Nanobody side chains against an ABM domain-containing protein

The chemical problem at this site was to fit a surface where greasy side chains lay among charged ones, spread across helices and beta strands. The target was an ABM domain-containing protein from Gammaproteobacteria, and the binder was a nanobody. All structures and outcomes here were computed, with nothing measured in a lab.

Target sequence: MKQSIFVTAELKMNINQPREQVMQAIEQFCLDMQSEEGCLQAIATFDDKAPQRVILWEQYQDRAAIDAHFSMPHTQAFIASEVAELVQAFETQQGVKS

Starting nanobody: DVQLVESGGGLVQPGGSLRLSCAASGFTINDYHMGWFRQAPGKEREFIGAILKHGDTTFYAVSEKGRFTISRDNSKNTLYLQMNSLRPEDTAVYYCAAMSVFSRDESAVDYWGQGTLVTVSS

Modelled complex:
């Protein structure tokens, strides 16, 4: 049985577009991610003190689900829109004693 | 042993092109996000771009938009950087990087190459 994988991603919103539109695009991307079969969670949070910073809190069934996520048309469209840059991303699992 | 070895650096005239290679040994490049950084004289090392371990998705620094292309050849376990329209400002030591965590910050890089010097000068 495979453990689920948590992905925590930091984005930097592009200031060349209206902030409200960028935020809406990011939240729509999270909704699109939630429609993926292997995606268990996708939530965007916005930093009050660093207005361009967004943290995506994602969870996937397994690594194959992450690979599928990057193949989705909505993921490719979001990246191509350049509304935000990926700053860093972590893949982590819950600590378990086996 | 993990090793990254860059090659292809050298002297090139402004407007020219250069292709850098990074041969990896001791690991499979598919298991890491792979990237390129550079350090100009007297400057901090800066992120150029990366290709994710999840397929062919790439990200680039804004300043390099449209001029540089990152690719990889999994059968040769080799990462590439194609640089076009080179300018004197591109003169730097170019470093290959392997990251288990994707980050634009060099402190998150797990393995570095030794660097290859690119000089753009007439």
């Amino acid at each position: 049985m495979k453990q689920s994988i948590f992905v925590t991603a930091e984005l930097k919103m592009n200031i060349n577009q209206p902030r409200e539109q960028v935020m809406q695009a990011i939240e729509q991307f999270c909704l699109d991610m939630q429609s993926e079969e292997g995606c268990l969670q996708a939530i965007a949070t916005f930093d009050d003190k660093a207005p361009q910073r967004v943290i995506l809190w994602e969870q996937y069934q397994d690594r194959a689900a992450i690979d599928a996520h990057f193949s989705m048309p909505h993921t490719q469209a979001f990246i191509a829109s350049e509304v935000a840059e990926l700053v860093q991303a972590f893949e982590t699992q819950q600590g378990v004693k086996s | 042993d993990v090793q990254l070895v860059e090659s292809g650096g050298g002297l090139v005239q402004p407007g020219g092109s250069l292709r850098l290679s990074c041969a990896a040994s001791g690991f499979t490049i598919n298991d890491y996000h792979m990237g390129w950084f550079r350090q100009a004289p007297g400057k901090e090392r800066e992120f150029i771009g990366a290709i994710l371990k999840h397929g062919d998705t790439t990200f680039y620094a804004v300043s390099e938009k449209g001029r540089f292309t990152i690719s990889r050849d999994n059968s040769k376990n080799t990462l590439y950087l194609q640089m076009n329209s080179l300018r004197p400002e591109d003169t730097a030591v170019y470093y290959c990087a392997a990251m288990s965590v994707f980050s634009r910050d060099e402190s998150a890089v797990d393995y570095w190459g030794q660097g290859t010097l690119v000089t753009v000068s007439s």

Numbering runs sequentially along each chain, without an antibody scheme. Every edit was made in the nanobody, and each mutant was built on and compared with the best version so far, the working design.

F102K replaced a CDR3 phenylalanine that lay against target Leu86, Val87 and Gln88 and shared a backbone hydrogen bond with target Ala89. The change was predicted to hurt binding badly. No reliable pose emerged, perhaps because a flexible, charged chain could not cover the strand as a ring did.

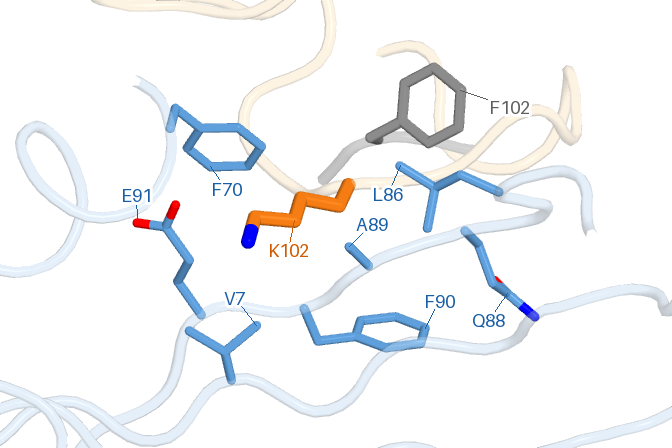
F102K is overlaid on the earlier pose near target Leu86, Gln88 and Ala89, with the old side chain gray, the new one orange and target residues blue. Throughout, dashed lines are the polar contacts of just the one model drawn; a bond that most other predictions lack is treated as absent in the text.

F102L put leucine in place of the same ring over target Leu86 to Gln88. Carrying it, the binder was expected to bind far worse than the working design. Its placement was uncertain, and the loss suggested that hydrophobicity alone was insufficient here.

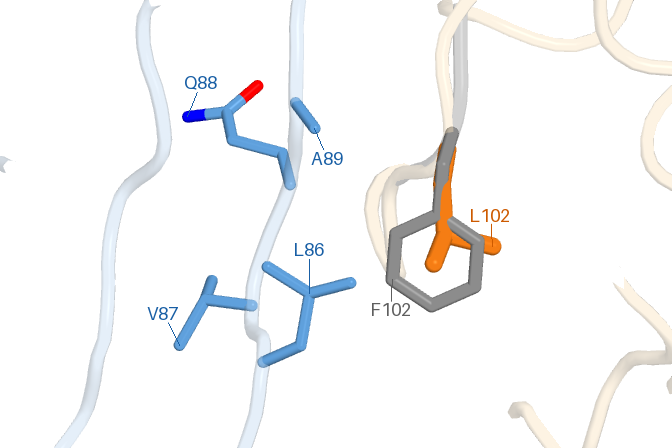
F102L is overlaid on the earlier pose beside target Leu86 to Ala89.

V101Y/F102W enlarged both that ring and its CDR3 neighbor Val101, which touched target Phe90. Predicted affinity diminished versus the working design. The model found no convincing arrangement. Crowding was a possible cause, but neither edit could be blamed separately.

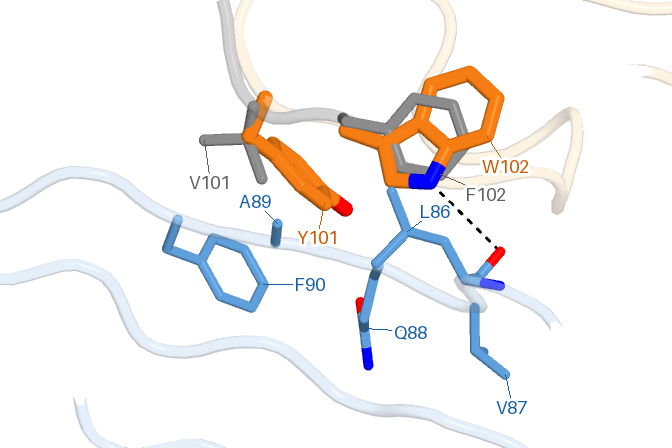
V101Y/F102W is shown with target Leu86 to Phe90.

V101R/F102Y changed the same pair, the valine on target Phe90 and the phenylalanine along the target strand. The change helped predicted binding greatly, and this became the working design. Binder Arg101 stayed against Phe90 and added a hydrogen bond to target Gln88, while binder Tyr102 kept the old ring's contacts. Adding polar groups while preserving the ring's shape may have helped, though the credit belonged to the pair.

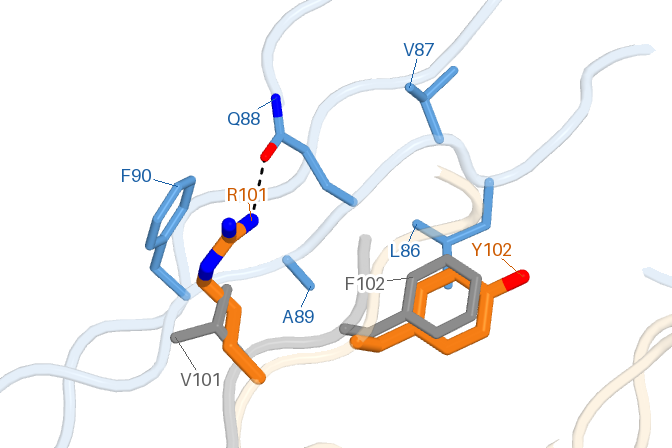
V101R/F102Y is shown with target Leu86 to Phe90.

R101D reversed the charge of the residue touching target Gln88 and Phe90. With it, the binder was predicted to bind better than the working design, and the edit was kept. Binder Asp101 gave up the Gln88 bond, stayed on Phe90 and hydrogen-bonded to the backbone of target Glu91. A short hydrogen-bond acceptor plausibly suited this stretch of backbone better than a long, mobile donor.

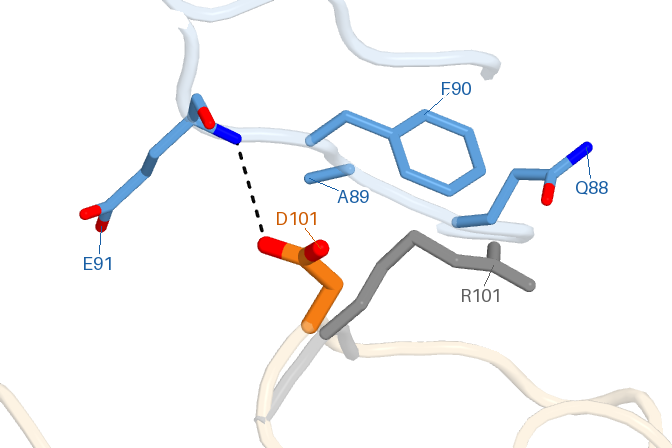
R101D is shown with target Gln88 to Glu91.

G55V added a side chain to a CDR2 glycine that had no consistent target contact. Modelled affinity improved over the working design, so this edit was carried forward too. Binder Val55 rested against target Asp67 and Phe70, probably filling unused space on the helix. Next door, binder His54 traded its contacts with target Ile66, Asp67 and Phe70 for one with target Arg63.

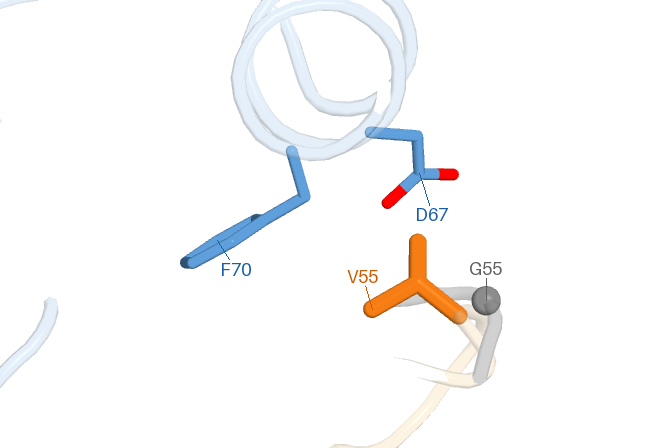
G55V is shown with target Asp67 and Phe70.

T57F replaced a CDR2 threonine that leaned on target Phe70. The change hurt computed binding severely. Binder Phe57 reached both Phe70 and target Ile79, and binder Phe59 also gained contact with Phe70. These added contacts did not explain the loss.

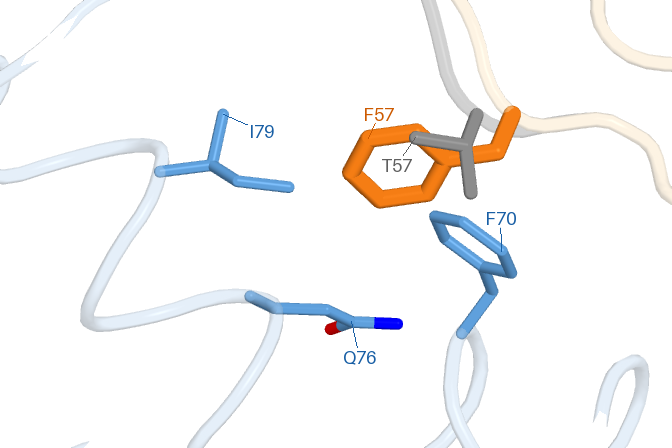
T57F is shown with target Phe70, Gln76 and Ile79.

L52Y altered another CDR2 residue resting on target Phe70. Carrying it, the binder was expected to bind much like the working design, which stayed unchanged. The tyrosine still met Phe70, while binder Asp101 lost its bond to the target Glu91 backbone. The larger ring apparently offered no net advantage.

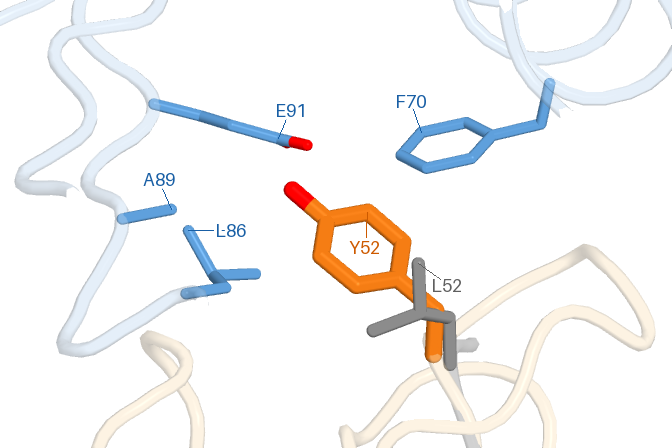
L52Y is shown with target Phe70, Leu86, Ala89 and Glu91.

F59L/R104N edited two loops. In CDR2, Phe59 covered target Ile79 and Leu86. In CDR3, Arg104 formed a salt bridge with target Glu85 and held target Val87 through packing and a backbone hydrogen bond. Predicted affinity fell far below that of the working design. Both replacements kept their partners, but the salt bridge became a hydrogen bond, and binder Tyr102 lost a bond it had been making to the target Leu86 backbone. The missing charge, the smaller hydrophobic surface or both could have been responsible.

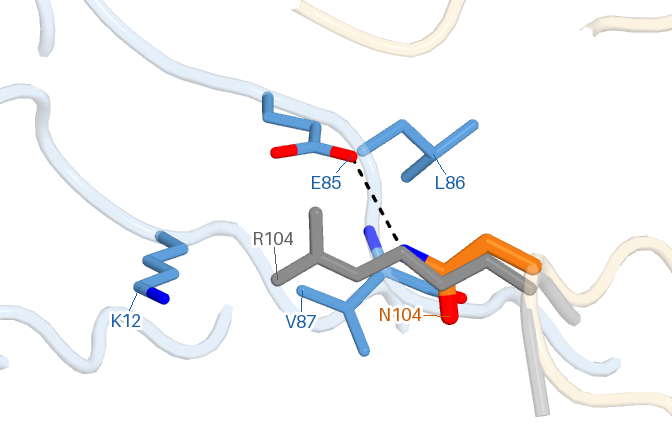
The R104N edit of this pair is shown with target Lys12 and Glu85 to Val87.

H54R/R104N replaced the histidine against target Arg63 along with the arginine on target Glu85 and Val87. The change was predicted to hurt binding heavily. The pose shifted, and neither new residue held a lasting contact. Binder Lys53 lost its salt bridge to target Glu91, while binder Val55 and Lys65 lost their packing against target Phe70 and Glu82, respectively. Repulsion from Arg63 may have compounded the loss of charge at 104.

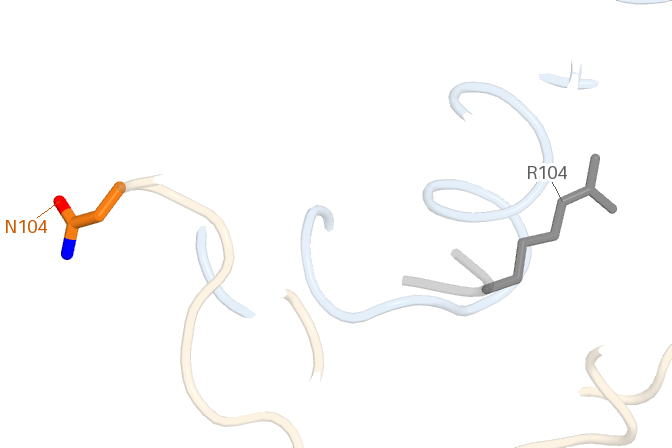
The R104N edit is shown with the old binder overlaid on the new pose and no target residue near enough to draw.

V55T/R104M made the valine on target Asp67 and Phe70 more polar and removed the charge facing target Glu85. With these edits, the binder was modelled as binding far worse than the working design. It could not be placed reliably. Poorer helix packing and a lost salt bridge were both plausible causes.

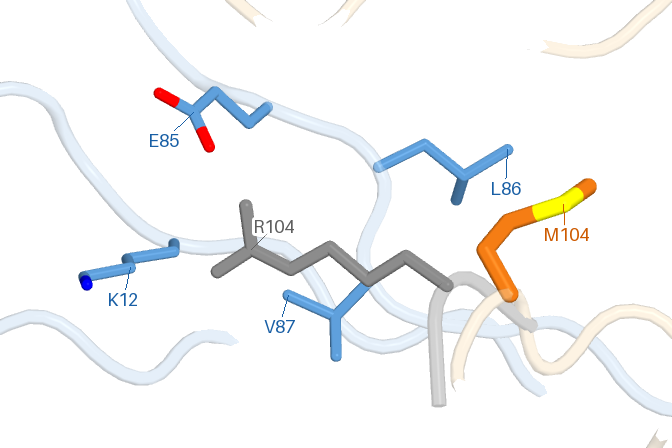
The R104M edit is overlaid on the earlier pose near target Lys12 and Glu85 to Val87.

Y102R removed the ring that lay along target Leu86 to Gln88, at a residue hydrogen-bonded to the backbones of target Leu86 and Ala89. Computed affinity dropped steeply versus the working design. There was no trustworthy pose, but the result echoed lysine and leucine here, suggesting a need for an aromatic face.

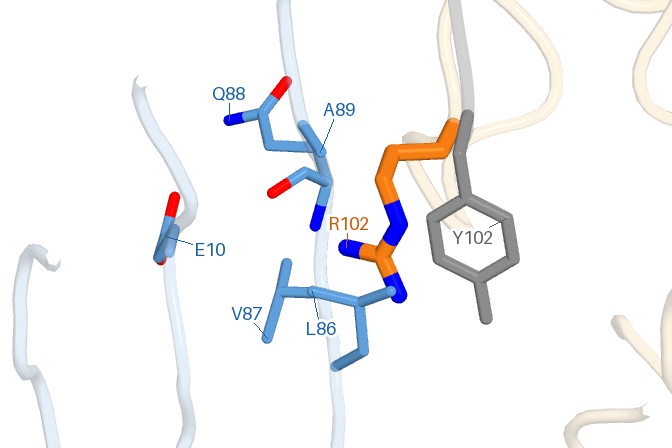
Y102R is overlaid on the earlier pose near target Glu10 and Leu86 to Ala89.

L52K/V55E put charges on two residues touching target Phe70, the second also touching target Asp67. The change sharply hurt predicted binding. The model settled on no clear complex. Burying charges against a phenyl ring was probably costly, and the glutamate may also have been repelled by Asp67.

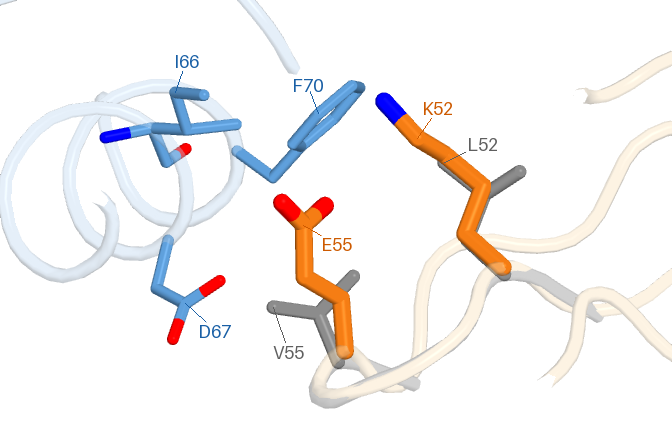
L52K/V55E is overlaid on the earlier pose near target Ile66, Asp67 and Phe70.

R104F exchanged the arginine on target Glu85 and Val87 for an aromatic residue. Carrying it, the binder was expected to bind far worse than the working design. No dependable pose resulted. This single edit showed that the position mattered in its own right, likely through charge, shape or both.

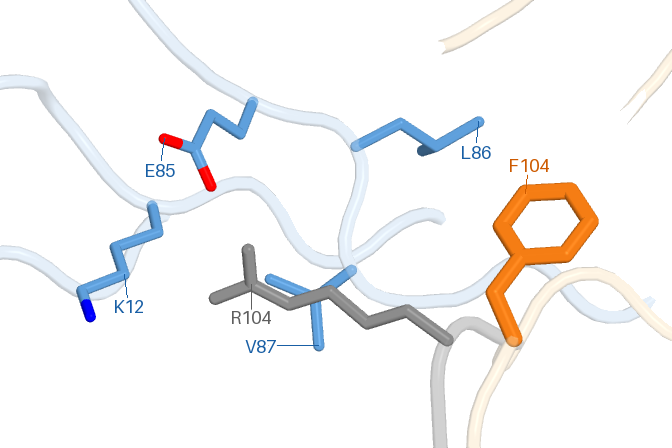
R104F is overlaid on the earlier pose near target Lys12 and Glu85 to Val87.

H54Q/F59T replaced two CDR2 rings, the histidine on target Arg63 and the phenylalanine on target Ile79 and Leu86. Predicted affinity was greatly diminished versus the working design. Binder Gln54 only grazed target Asp67, and binder Thr59 scarcely reached Leu86. Lost packing was the likely cause, though its division between the edits was unknown.

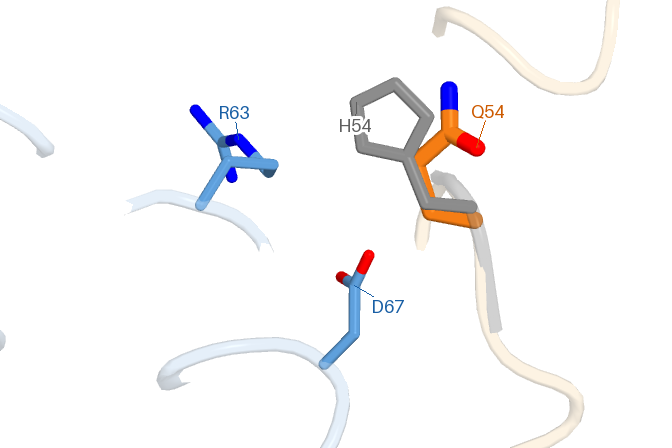
The H54Q edit is shown with target Arg63 and Asp67.

R104K substituted lysine for the arginine engaging target Glu85 and Val87. The change was about neutral for predicted binding and was not adopted. Binder Lys104 reproduced the salt bridge, the backbone bond and the packing, which suggested that a positive charge on a long chain was what counted.

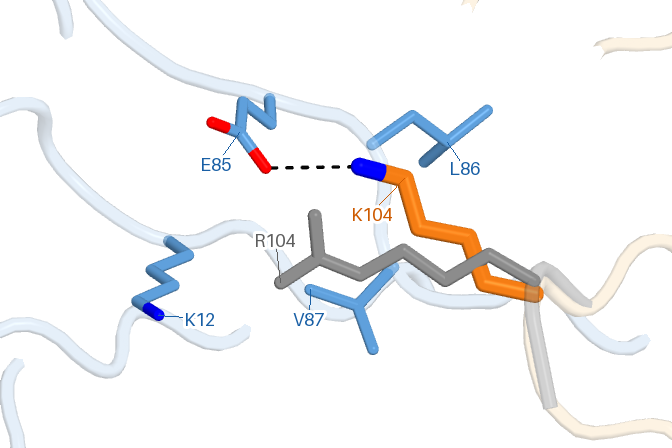
R104K is shown with target Lys12 and Glu85 to Val87.

L52I moved the branch point of the side chain against target Phe70. With it, the binder was predicted to bind like the working design, which kept its leucine. Isoleucine still touched Phe70, and binder Phe59 gained a contact there as well. The position seemed to accept several hydrophobic shapes.

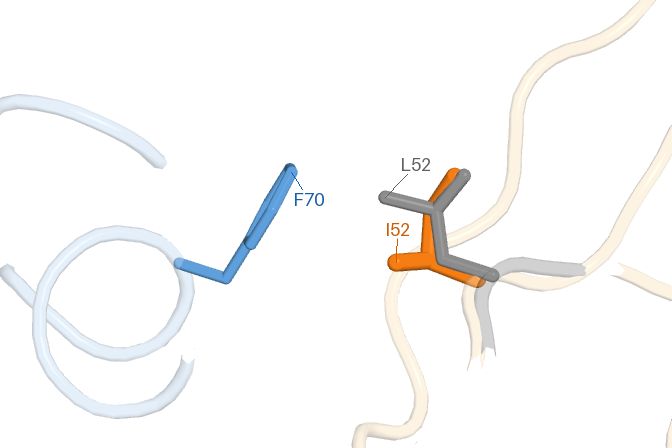
L52I is shown with target Phe70.

The best design overall carried G55V/V101D/F102Y relative to the start. It was predicted to bind far better than the starting nanobody, with a confidently modelled interface.

Final nanobody: DVQLVESGGGLVQPGGSLRLSCAASGFTINDYHMGWFRQAPGKEREFIGAILKHVDTTFYAVSEKGRFTISRDNSKNTLYLQMNSLRPEDTAVYYCAAMSDYSRDESAVDYWGQGTLVTVSS

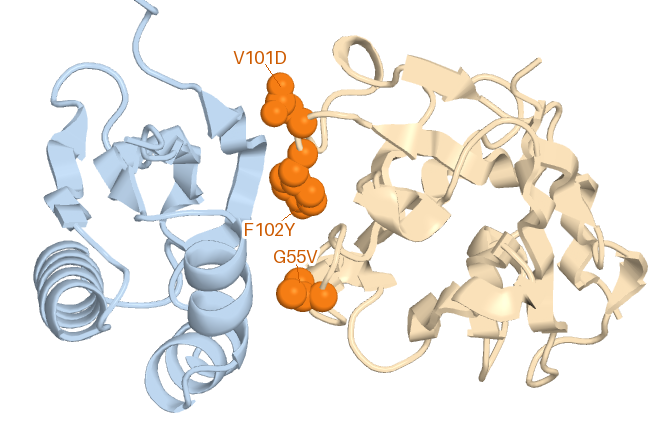
The final complex is shown with the target pale blue, the binder pale orange and the side chains changed by G55V/V101D/F102Y as orange spheres.

The predictions favored a CDR3 that paired its backbone with the target strand at Val87 and Ala89. At binder position 102 they favored a six-membered aromatic ring, tyrosine in the best design. Aspartate did best at 101, reaching the target Glu91 backbone, and 104 called for arginine or lysine opposite target Glu85.

On the helical side, they favored a compact, largely nonpolar CDR2 patch around target Phe70: valine at 55, threonine at 57, and leucine, isoleucine or tyrosine at 52. The best design also kept binder Phe59 over target Ile79 and Leu86, and binder His54 against target Arg63, although these were edited only in double mutants. Salt bridges from binder Lys53 to target Glu91 and from framework Lys65 to target Glu82 were present but never tested directly.

The predictions argued against nonaromatic residues at 102, uncharged ones at 104 and phenylalanine at 57. With less certainty, because the edits came in pairs, they also argued against shrinking 59 or placing charges against target Phe70.